Changing a nanobody's contacts with a thioredoxin domain, one design at a time

The target is a thioredoxin domain-containing protein from diatoms (Bacillariophyta), with this sequence: MVVPAIKPGEVVHCSSEEDYFEILQLAGDKLVVVDCFAEWCPPCKAIAPVFEAFARQHPQVVFLKVDVDHVPTIKSILSVWAMPTFAFVKHGSKVGSFVGAKESMLKYGIENDGNVGICSSCAIM
The starting binder is a nanobody, with this sequence: EVQLVESGGGLVQAGGSLRLSCVASGITFGNHILAWYRQPPGNERDWVATIMGEKTYYADSVKGRFTVSRDNAKNTLYLQMNSLEPEDTATYYCWDLKNKIWGQGTLVTVSS

This is the structural model for those sequences.
Amino acid sequence: MVVPAIKPGEVVHCSSEEDYFEILQLAGDKLVVVDCFAEWCPPCKAIAPVFEAFARQHPQVVFLKVDVDHVPTIKSILSVWAMPTFAFVKHGSKVGSFVGAKESMLKYGIENDGNVGICSSCAIM
Amino acid sequence: EVQLVESGGGLVQAGGSLRLSCVASGITFGNHILAWYRQPPGNERDWVATIMGEKTYYADSVKGRFTVSRDNAKNTLYLQMNSLEPEDTATYYCWDLKNKIWGQGTLVTVSS
Repeated sequence: MVVPAIKPGEVVHCSSEEDYFEILQLAGDKLVVVDCFAEWCPPCKAIAPVFEAFARQHPQVVFLKVDVDHVPTIKSILSVWAMPTFAFVKHGSKVGSFVGAKESMLKYGIENDGNVGICSSCAIM
Repeated sequence: EVQLVESGGGLVQAGGSLRLSCVASGITFGNHILAWYRQPPGNERDWVATIMGEKTYYADSVKGRFTVSRDNAKNTLYLQMNSLEPEDTATYYCWDLKNKIWGQGTLVTVSS
């Protein structure tokens, strides 16, 4: 049995709902940012390096990456309906999410403790 | 000699209710992440519900009908199943994520 580990500054890869729940428990009070992607999704691939860079810049935040085609349970838990979706989780509960490879919304969500709301105008920030 | 033992399964008519129990021996659940899975006849084991601390999580197919809970004083995990449907027919398994152990299962059959 492989137990996932959280390493500050690195993206954690989640391969099951069990991994997901273990990571949430290990995260404690930390913000968890979840990159919900699929292998067929070019925008998901395009934003992956940005996600990794944000992980390096924010070692106090847990960055988690999930292939939702391989883990459909997570797709259901986070209410993912399009890829990529970035979900923000605190204390085991989703506190915000957005759809699309939107670097500015990702930055805003990370900096505002996941509180993205419905932010169609994040570029004005 | 760690064991999880499910009980409370049986035959029930559609629209009915059942309460499943999973009692641990040889370990204390404590703050372990616990879950219910089910295996319909001839199909793969599917996730049903998880409890982590005070947070509960449910598969879409059971939301609003099933409630997972725990009683640490009794070292027991529960699944309250309401508004049962024939599609809920399965063997239900308890899972302790910390110890990576399954129970033996309890059969639930929902007749129309």
Everything reported here about structures and binding was computed, and none of it was measured in an assay.

The first design carried one mutation, isoleucine 33 to phenylalanine. In the starting binder, which was the first lead, Ile33 lay in the first binding loop (CDR1) and packed against the target's Phe21 and Gln25. The grip of the Phe33 variant on the target was predicted to loosen greatly, so the starting binder remained the lead. The model could not settle on a position for the altered binder, which left no new contacts to read. Phenylalanine is bulkier than isoleucine, and there may have been no room for it.

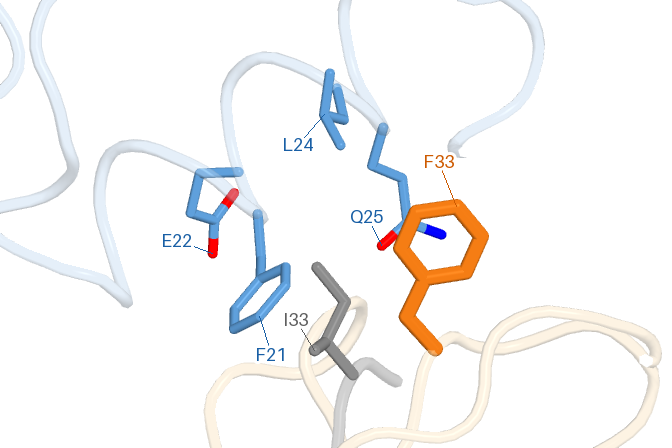
Isoleucine 33 to phenylalanine near the target's Phe21, Glu22, Leu24 and Gln25, with the old side chain in gray, the new one in orange and the target's residues in blue. The close-ups each come from a single predicted structure, whose polar contacts are dashed; a bond that most other predictions lack is treated as absent in the text.

The next design changed tyrosine 57 to phenylalanine. Tyr57, in the second binding loop (CDR2), packed against the target's Phe21 and hydrogen-bonded to the backbone of its Gly92. With phenylalanine 57 introduced, the predicted affinity of the binder for the target rose, and this variant became the current lead. Phe57 lost the hydrogen bond but packed on both Phe21 and Ile77 of the target, while the binder's Lys63 gained a hydrogen bond to the backbone of the target's Ser76. A likely reason is that a fully nonpolar ring suited these oily neighbors better.

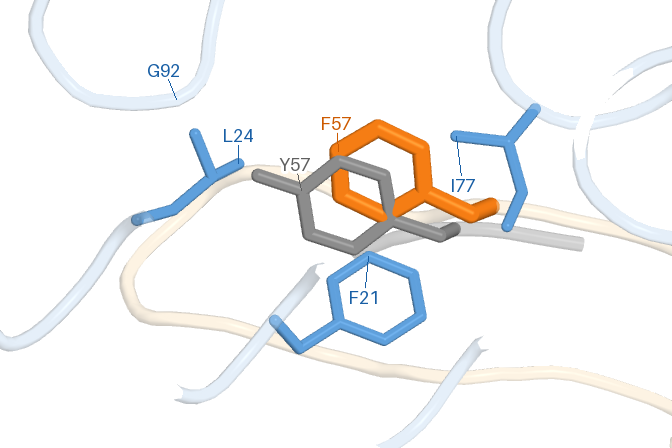
Tyrosine 57 to phenylalanine, shown with the target's Phe21, Leu24, Ile77 and Gly92.

Position 57 was then changed again, from phenylalanine to leucine. Phe57 had been resting on the target's Phe21 and Ile77. With leucine 57 in place, the target was predicted to be engaged better than by the running best, and leucine was carried forward. The binder shifted on the target: Leu57 touched Phe21 and Gly92, Tyr37 of the binder moved from packing on Glu17 to packing on Thr73, and Trp47 of the binder packed on Ser76 and hydrogen-bonded to it through its own backbone. Ile33 gave up its packing on Phe21 and Gln25. The smaller side chain may have allowed this new arrangement.

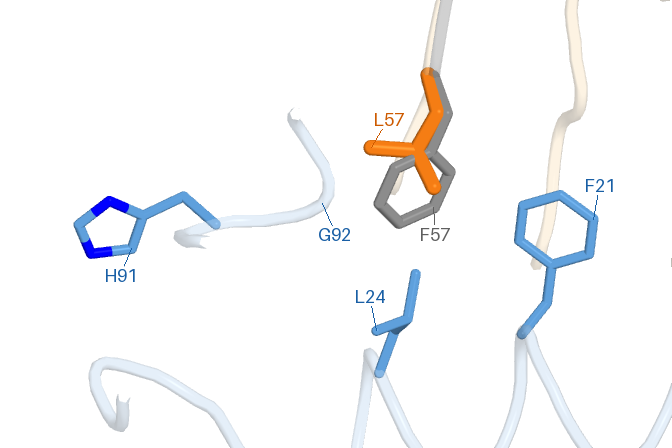
Phenylalanine 57 to leucine, with the old binder laid onto the new pose, beside the target's Phe21, Leu24, His91 and Gly92.

Because the binder had shifted, isoleucine 33 to phenylalanine was a fresh test in the current lead. Here Ile33 packed against the target's Glu18. The grip of this Phe33 variant was predicted to loosen greatly, and the lead kept its isoleucine. Once more the model gave no dependable placement. The extra bulk of phenylalanine remains a plausible cause, since it failed in both settings.

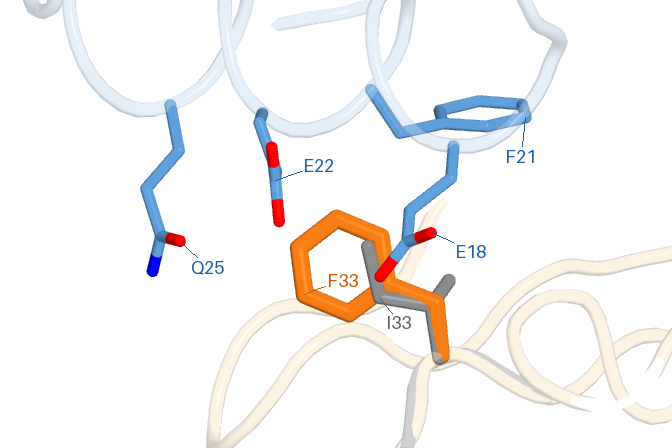
Isoleucine 33 to phenylalanine, with the variant laid onto the earlier design's pose, near the target's Glu18, Phe21, Glu22 and Gln25.

The following design changed leucine 97 to tryptophan. Leu97, in the third binding loop (CDR3), packed on the target's Glu17, Glu18 and Phe21. With tryptophan 97 introduced, the predicted affinity of the binder for the target fell sharply, and Leu97 was kept. No trustworthy arrangement emerged from the model. Tryptophan is much larger than leucine, so crowding is a reasonable inference.

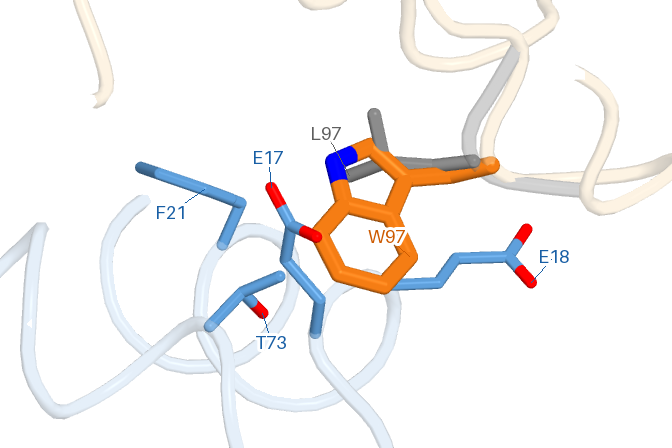
Leucine 97 to tryptophan, with the variant laid onto the earlier design's pose, near the target's Glu17, Glu18, Phe21 and Thr73.

Two mutations came together next: glycine 53 to proline in CDR2 and lysine 98 to arginine in CDR3. Gly53 had no lasting contact with the target, and Lys98 only grazed the target's Glu18. With both in place, the target was predicted to be engaged better than by the running best, so Pro53 and Arg98 joined Leu57 in the current lead. Pro53 made just a slight contact with the target's Gln25, whereas Arg98 packed on Glu18 and formed a salt bridge with it. That pairing of opposite charges probably helped, but the two mutations were not separated, so neither can be given the credit.

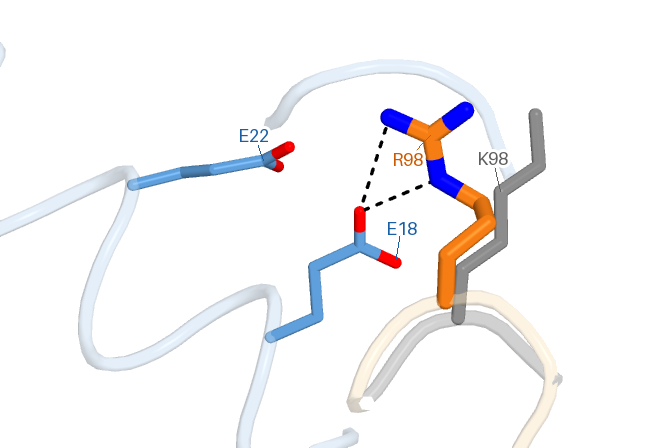
Lysine 98 to arginine, from the design that also carried glycine 53 to proline, beside the target's Glu18 and Glu22.

Another pair followed: leucine 57 to glutamine and leucine 97 to tyrosine. In the lead, Leu57 packed on the target's Phe21 and Gly92, and Leu97 on Glu17, Glu18 and Phe21. The grip of this double variant was predicted to loosen greatly, and both leucines stayed. Gln57 kept only Phe21, while Tyr97 touched Glu18, Phe21, Glu22 and Gln25. Ile33 gained contacts with the target's Leu24 and Gln25, but the binder shifted, and Tyr37 and Trp47 lost their contacts with Thr73 and Ser76. Polar glutamine may have suited the oily Phe21 poorly, though the pair hides each mutation's share.

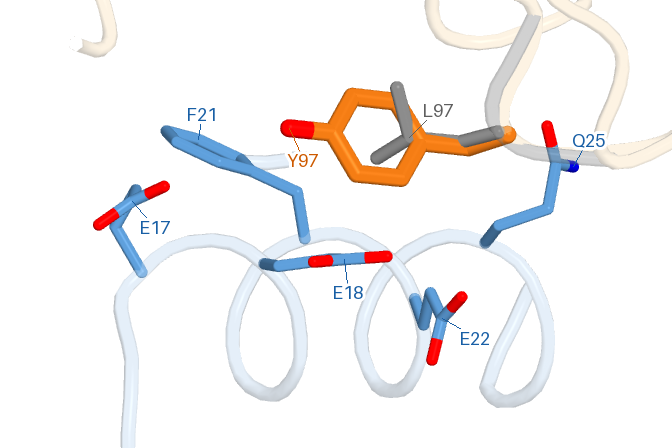
Leucine 97 to tyrosine, from the design that also carried leucine 57 to glutamine, with the old binder laid onto the new pose, near the target's Glu17, Glu18, Phe21, Glu22 and Gln25.

Leucine 97 was next changed to proline on its own, putting at stake the same packing on the target's Glu17, Glu18 and Phe21. With proline 97 introduced, the predicted affinity of the binder for the target fell sharply, and the lead was unchanged. The binder took up a different pose, in which Pro97 packed only on Glu22. Proline is rigid and may have altered the loop's shape.

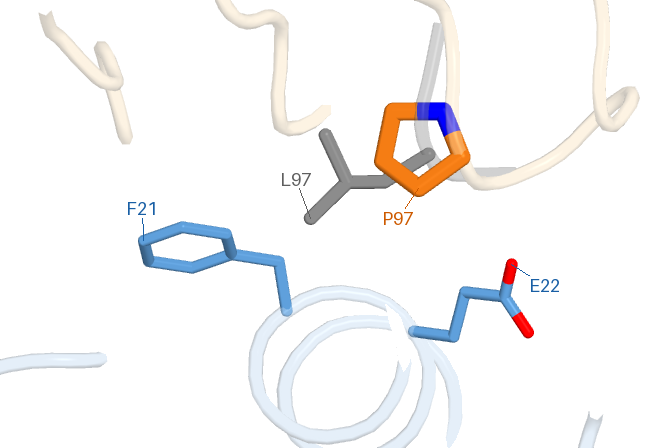
Leucine 97 to proline, with the old binder laid onto the new pose, beside the target's Phe21 and Glu22.

The next design returned leucine 57 to phenylalanine, now alongside Pro53 and Arg98. Leu57 was packing on the target's Phe21 and Gly92. With phenylalanine 57 in place, the target was predicted to be engaged far worse than by the running best, so leucine remained. Phe57 touched Phe21, Ile77 and Gly92, one residue more than leucine did. Yet the binder shifted, and the contacts of Tyr37 with Thr73 and of Trp47 with Ser76 disappeared, although Trp47 gained packing on Thr73 and Leu97 on Glu22. The larger ring may have been incompatible with the lead's arrangement.

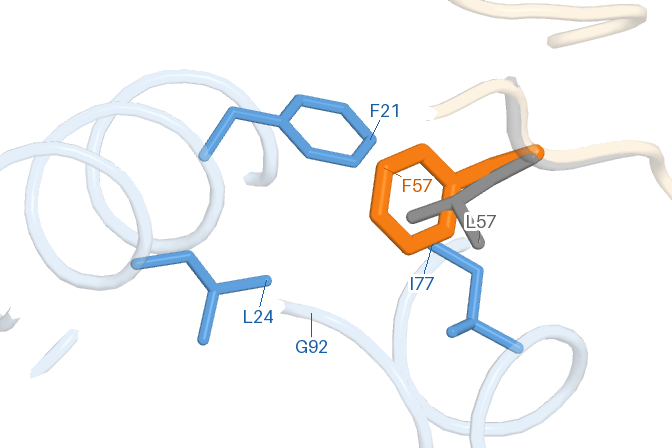
Leucine 57 to phenylalanine, with the old binder laid onto the new pose, near the target's Phe21, Leu24, Ile77 and Gly92.

Two CDR3 mutations were then combined: tryptophan 95 to phenylalanine and arginine 98 to lysine. Trp95 hydrogen-bonded to the target's Glu17, and Arg98 packed on Glu18 and held a salt bridge with it. The grip of this double variant was predicted to loosen, and neither mutation was kept. Phe95 still packed on Glu17 but, lacking a polar group, could not hydrogen-bond through its side chain. Lys98 hardly met Glu18. Losing both polar links may explain the decline, without showing which mattered more.

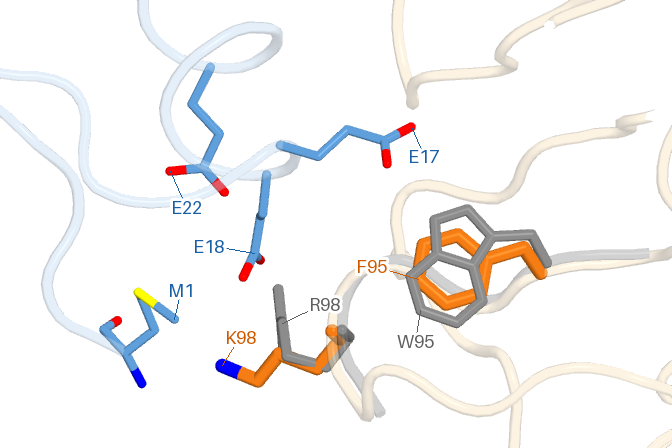
Tryptophan 95 to phenylalanine and arginine 98 to lysine, shown with the target's Met1, Glu17, Glu18 and Glu22.

Leucine 97 was changed again, this time to lysine. Leucine's neighbors there were the target's Glu17, Glu18 and Phe21, two acids and an aromatic ring. With lysine 97 introduced, the predicted affinity of the binder for the target fell sharply, and leucine stayed. The model offered no reliable placement. The nearby acids might seem to invite a positive charge, but the loss of an oily side chain next to Phe21 may have outweighed that.

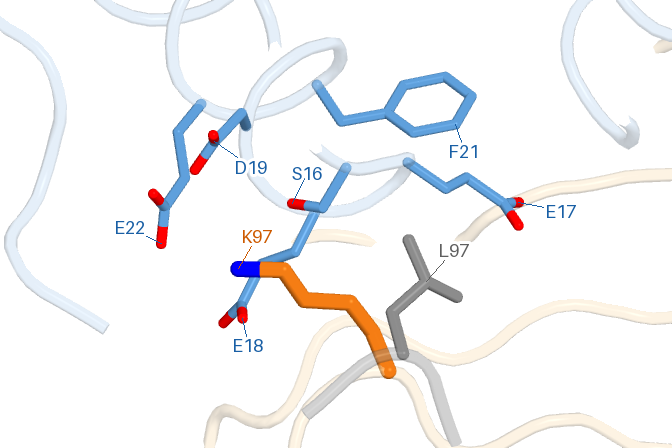
Leucine 97 to lysine, with the variant laid onto the earlier design's pose, near the target's Ser16, Glu17, Glu18, Asp19, Phe21 and Glu22.

The next mutation was methionine 52 to threonine in CDR2. Met52 packed on the target's Phe21 and Gln25. With threonine 52 in place, the target was predicted to be engaged far worse than by the running best, and methionine was retained. Again no believable pose resulted. Threonine is shorter and more polar, so it probably could not replace methionine's oily packing.

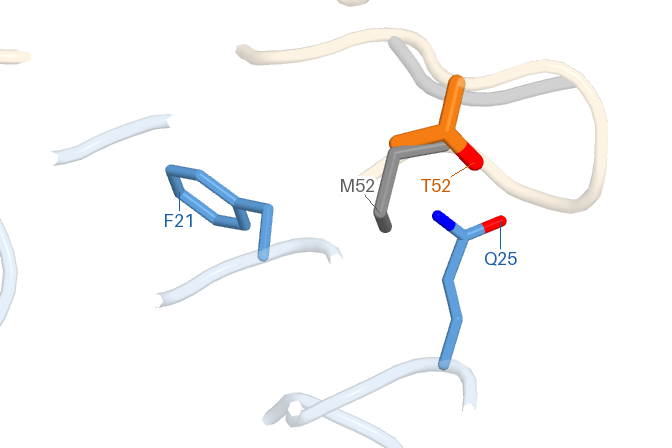
Methionine 52 to threonine, with the variant laid onto the earlier design's pose, beside the target's Phe21 and Gln25.

Lysine 100 to histidine came next, at a CDR3 position with no lasting contact in the lead. The grip of the His100 variant was predicted to loosen greatly, so Lys100 stayed. His100 actually gained packing on the target's Met1, while Lys55 of the binder lost its hydrogen bond to the backbone of the target's His91. That single loss hardly seems enough to account for so large a drop, and the contacts leave it largely unexplained.

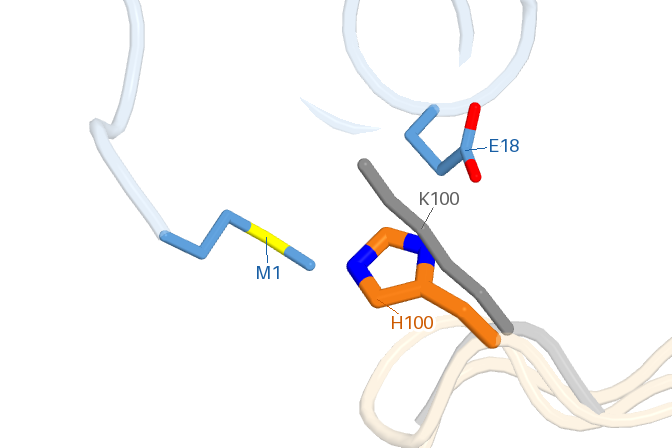
Lysine 100 to histidine, with the old binder laid onto the new pose, near the target's Met1 and Glu18.

Leucine 57 was then changed to isoleucine, a side chain of the same size and similar oiliness. Leucine's contacts were the target's Phe21 and Gly92. With isoleucine 57 introduced, the predicted affinity of the binder for the target fell, and leucine was kept. Ile57 touched the same two residues, and Lys63 of the binder even gained a hydrogen bond to the target's Ser93. The contacts do not explain the decline; the different branching of isoleucine may matter.

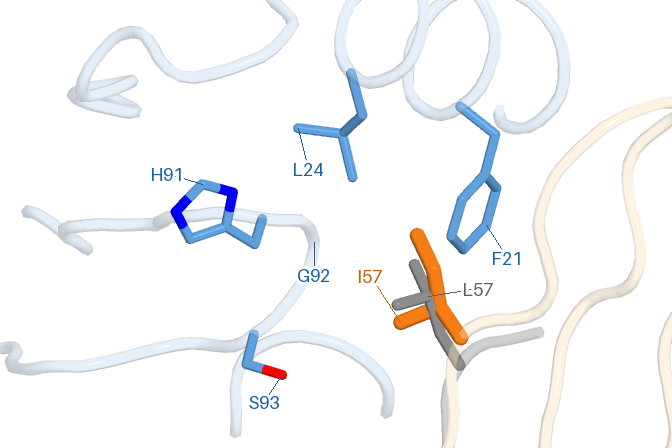
Leucine 57 to isoleucine, shown with the target's Phe21, Leu24, His91, Gly92 and Ser93.

The same leucine, still packed on the target's Phe21 and Gly92, was next changed to tryptophan. With tryptophan 57 in place, the target was predicted to be engaged worse than by the running best, and the lead did not change. Trp57 reached Phe21, Leu24, Gln25 and Gly92. Ile33 gained packing on Glu18, Met52 on Glu22, and Lys63 a hydrogen bond to Ser93, but Lys55 lost its bond to the backbone of His91. Wider contact did not bring a better prediction, perhaps because so large a side chain carries a cost that a contact list does not show.

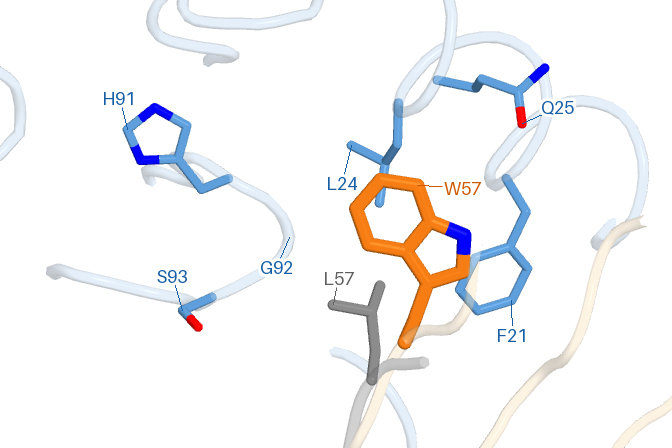
Leucine 57 to tryptophan, shown with the target's Phe21, Leu24, Gln25, His91, Gly92 and Ser93.

Arginine 98 to aspartate reversed the charge at a residue that packed on the target's Glu18 and formed a salt bridge with it. The grip of the Asp98 variant was predicted to loosen greatly, and arginine remained. The model found no convincing pose. Aspartate and glutamate are both negative, so repulsion probably replaced attraction.

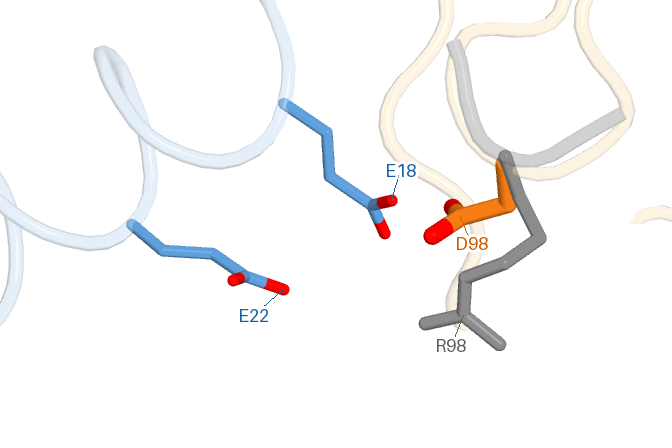
Arginine 98 to aspartate, with the variant laid onto the earlier design's pose, beside the target's Glu18 and Glu22.

Arginine 98 was also changed to serine, which is small and uncharged, again putting the packing and salt bridge with the target's Glu18 at stake. With serine 98 introduced, the predicted affinity of the binder for the target fell, though less severely than with aspartate, and arginine was kept. Ser98 hydrogen-bonded to Glu18. This probably made up only in part for the lost charge pairing.

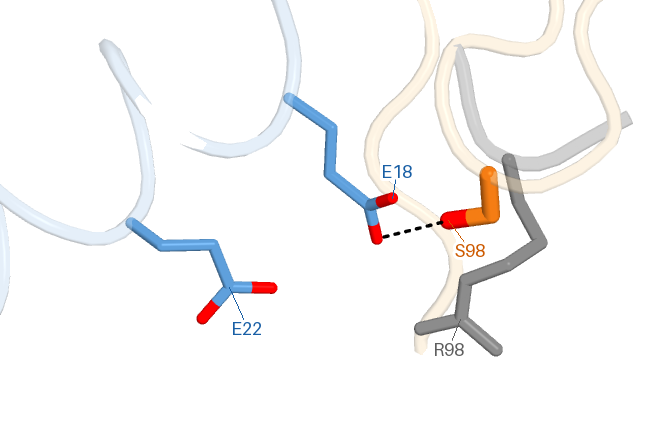
Arginine 98 to serine, shown with the target's Glu18 and Glu22.

Another double design joined isoleucine 33 to threonine in CDR1 with threonine 50 to aspartate in CDR2. Both original residues packed on the target's Phe21. With the two mutations in place, the target was predicted to be engaged far worse than by the running best, and neither was carried forward. The binder adopted a different pose, where Asp50 formed a salt bridge with the target's Arg56 and Thr33 had only a faint contact with Gln57. Both new side chains are more polar or charged, which may have suited Phe21 badly, but their effects cannot be separated.

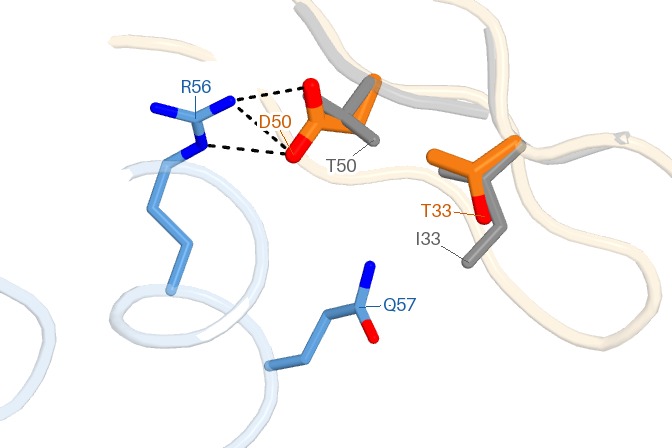
Isoleucine 33 to threonine and threonine 50 to aspartate, with the old binder laid onto the new pose, near the target's Arg56 and Gln57.

One more pair changed leucine 57 to alanine and leucine 97 to arginine. Leu57 packed on the target's Phe21 and Gly92, and Leu97 on Glu17, Glu18 and Phe21. The grip of this double variant was predicted to loosen greatly, leaving the lead as it was. Neither new residue could be placed with confidence. Alanine offers much less oily surface and arginine brings a charge, so oily packing was probably lost, though the share of each is unknown.

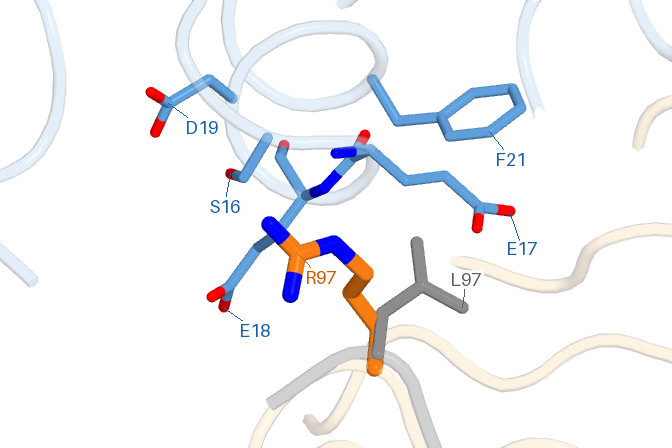
Leucine 97 to arginine, from the design that also carried leucine 57 to alanine, with the variant laid onto the earlier design's pose, near the target's Ser16, Glu17, Glu18, Asp19 and Phe21.

The best design overall was therefore the lead carrying leucine 57, proline 53 and arginine 98, predicted to bind far better than the starting nanobody: EVQLVESGGGLVQAGGSLRLSCVASGITFGNHILAWYRQPPGNERDWVATIMPEKTLYADSVKGRFTVSRDNAKNTLYLQMNSLEPEDTATYYCWDLRNKIWGQGTLVTVSS

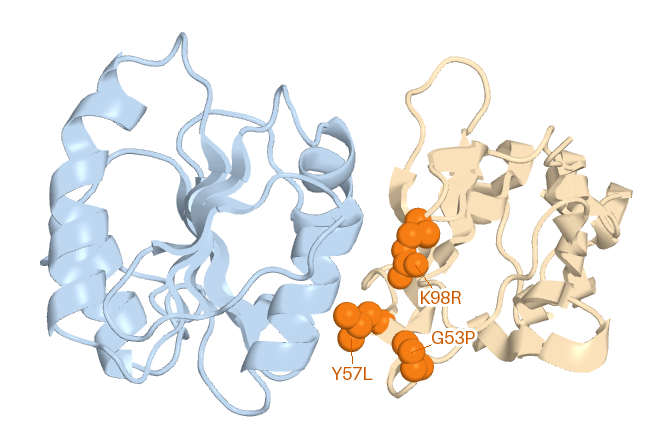
The whole complex of the best design, with the target in pale blue, the binder in pale orange and the side chains that differ from the start as orange spheres.

Taken together, the predictions favor a binder that sets oily side chains around the target's Phe21 and a positive charge against its Glu18. At position 57, leucine was favored over tyrosine, phenylalanine, isoleucine and tryptophan, so fit seemed to matter more than size or number of contacts; glutamine and alanine were seen only in pairs. At position 97, leucine was favored over tryptophan, proline and lysine, while tyrosine and arginine were also tested only in pairs. Isoleucine 33 should not become phenylalanine, and methionine 52 should not become threonine.

At position 98, arginine was favored over serine and, more strongly, over aspartate, so a negative charge facing Glu18 is best avoided. Lysine there looked weaker, but it was always compared alongside another mutation. Tryptophan 95, with its hydrogen bond to Glu17, is a sensible residue to keep, though its value was never isolated, and neither was that of proline 53. Lysine 100 is also best left alone, even though its contacts do not show why.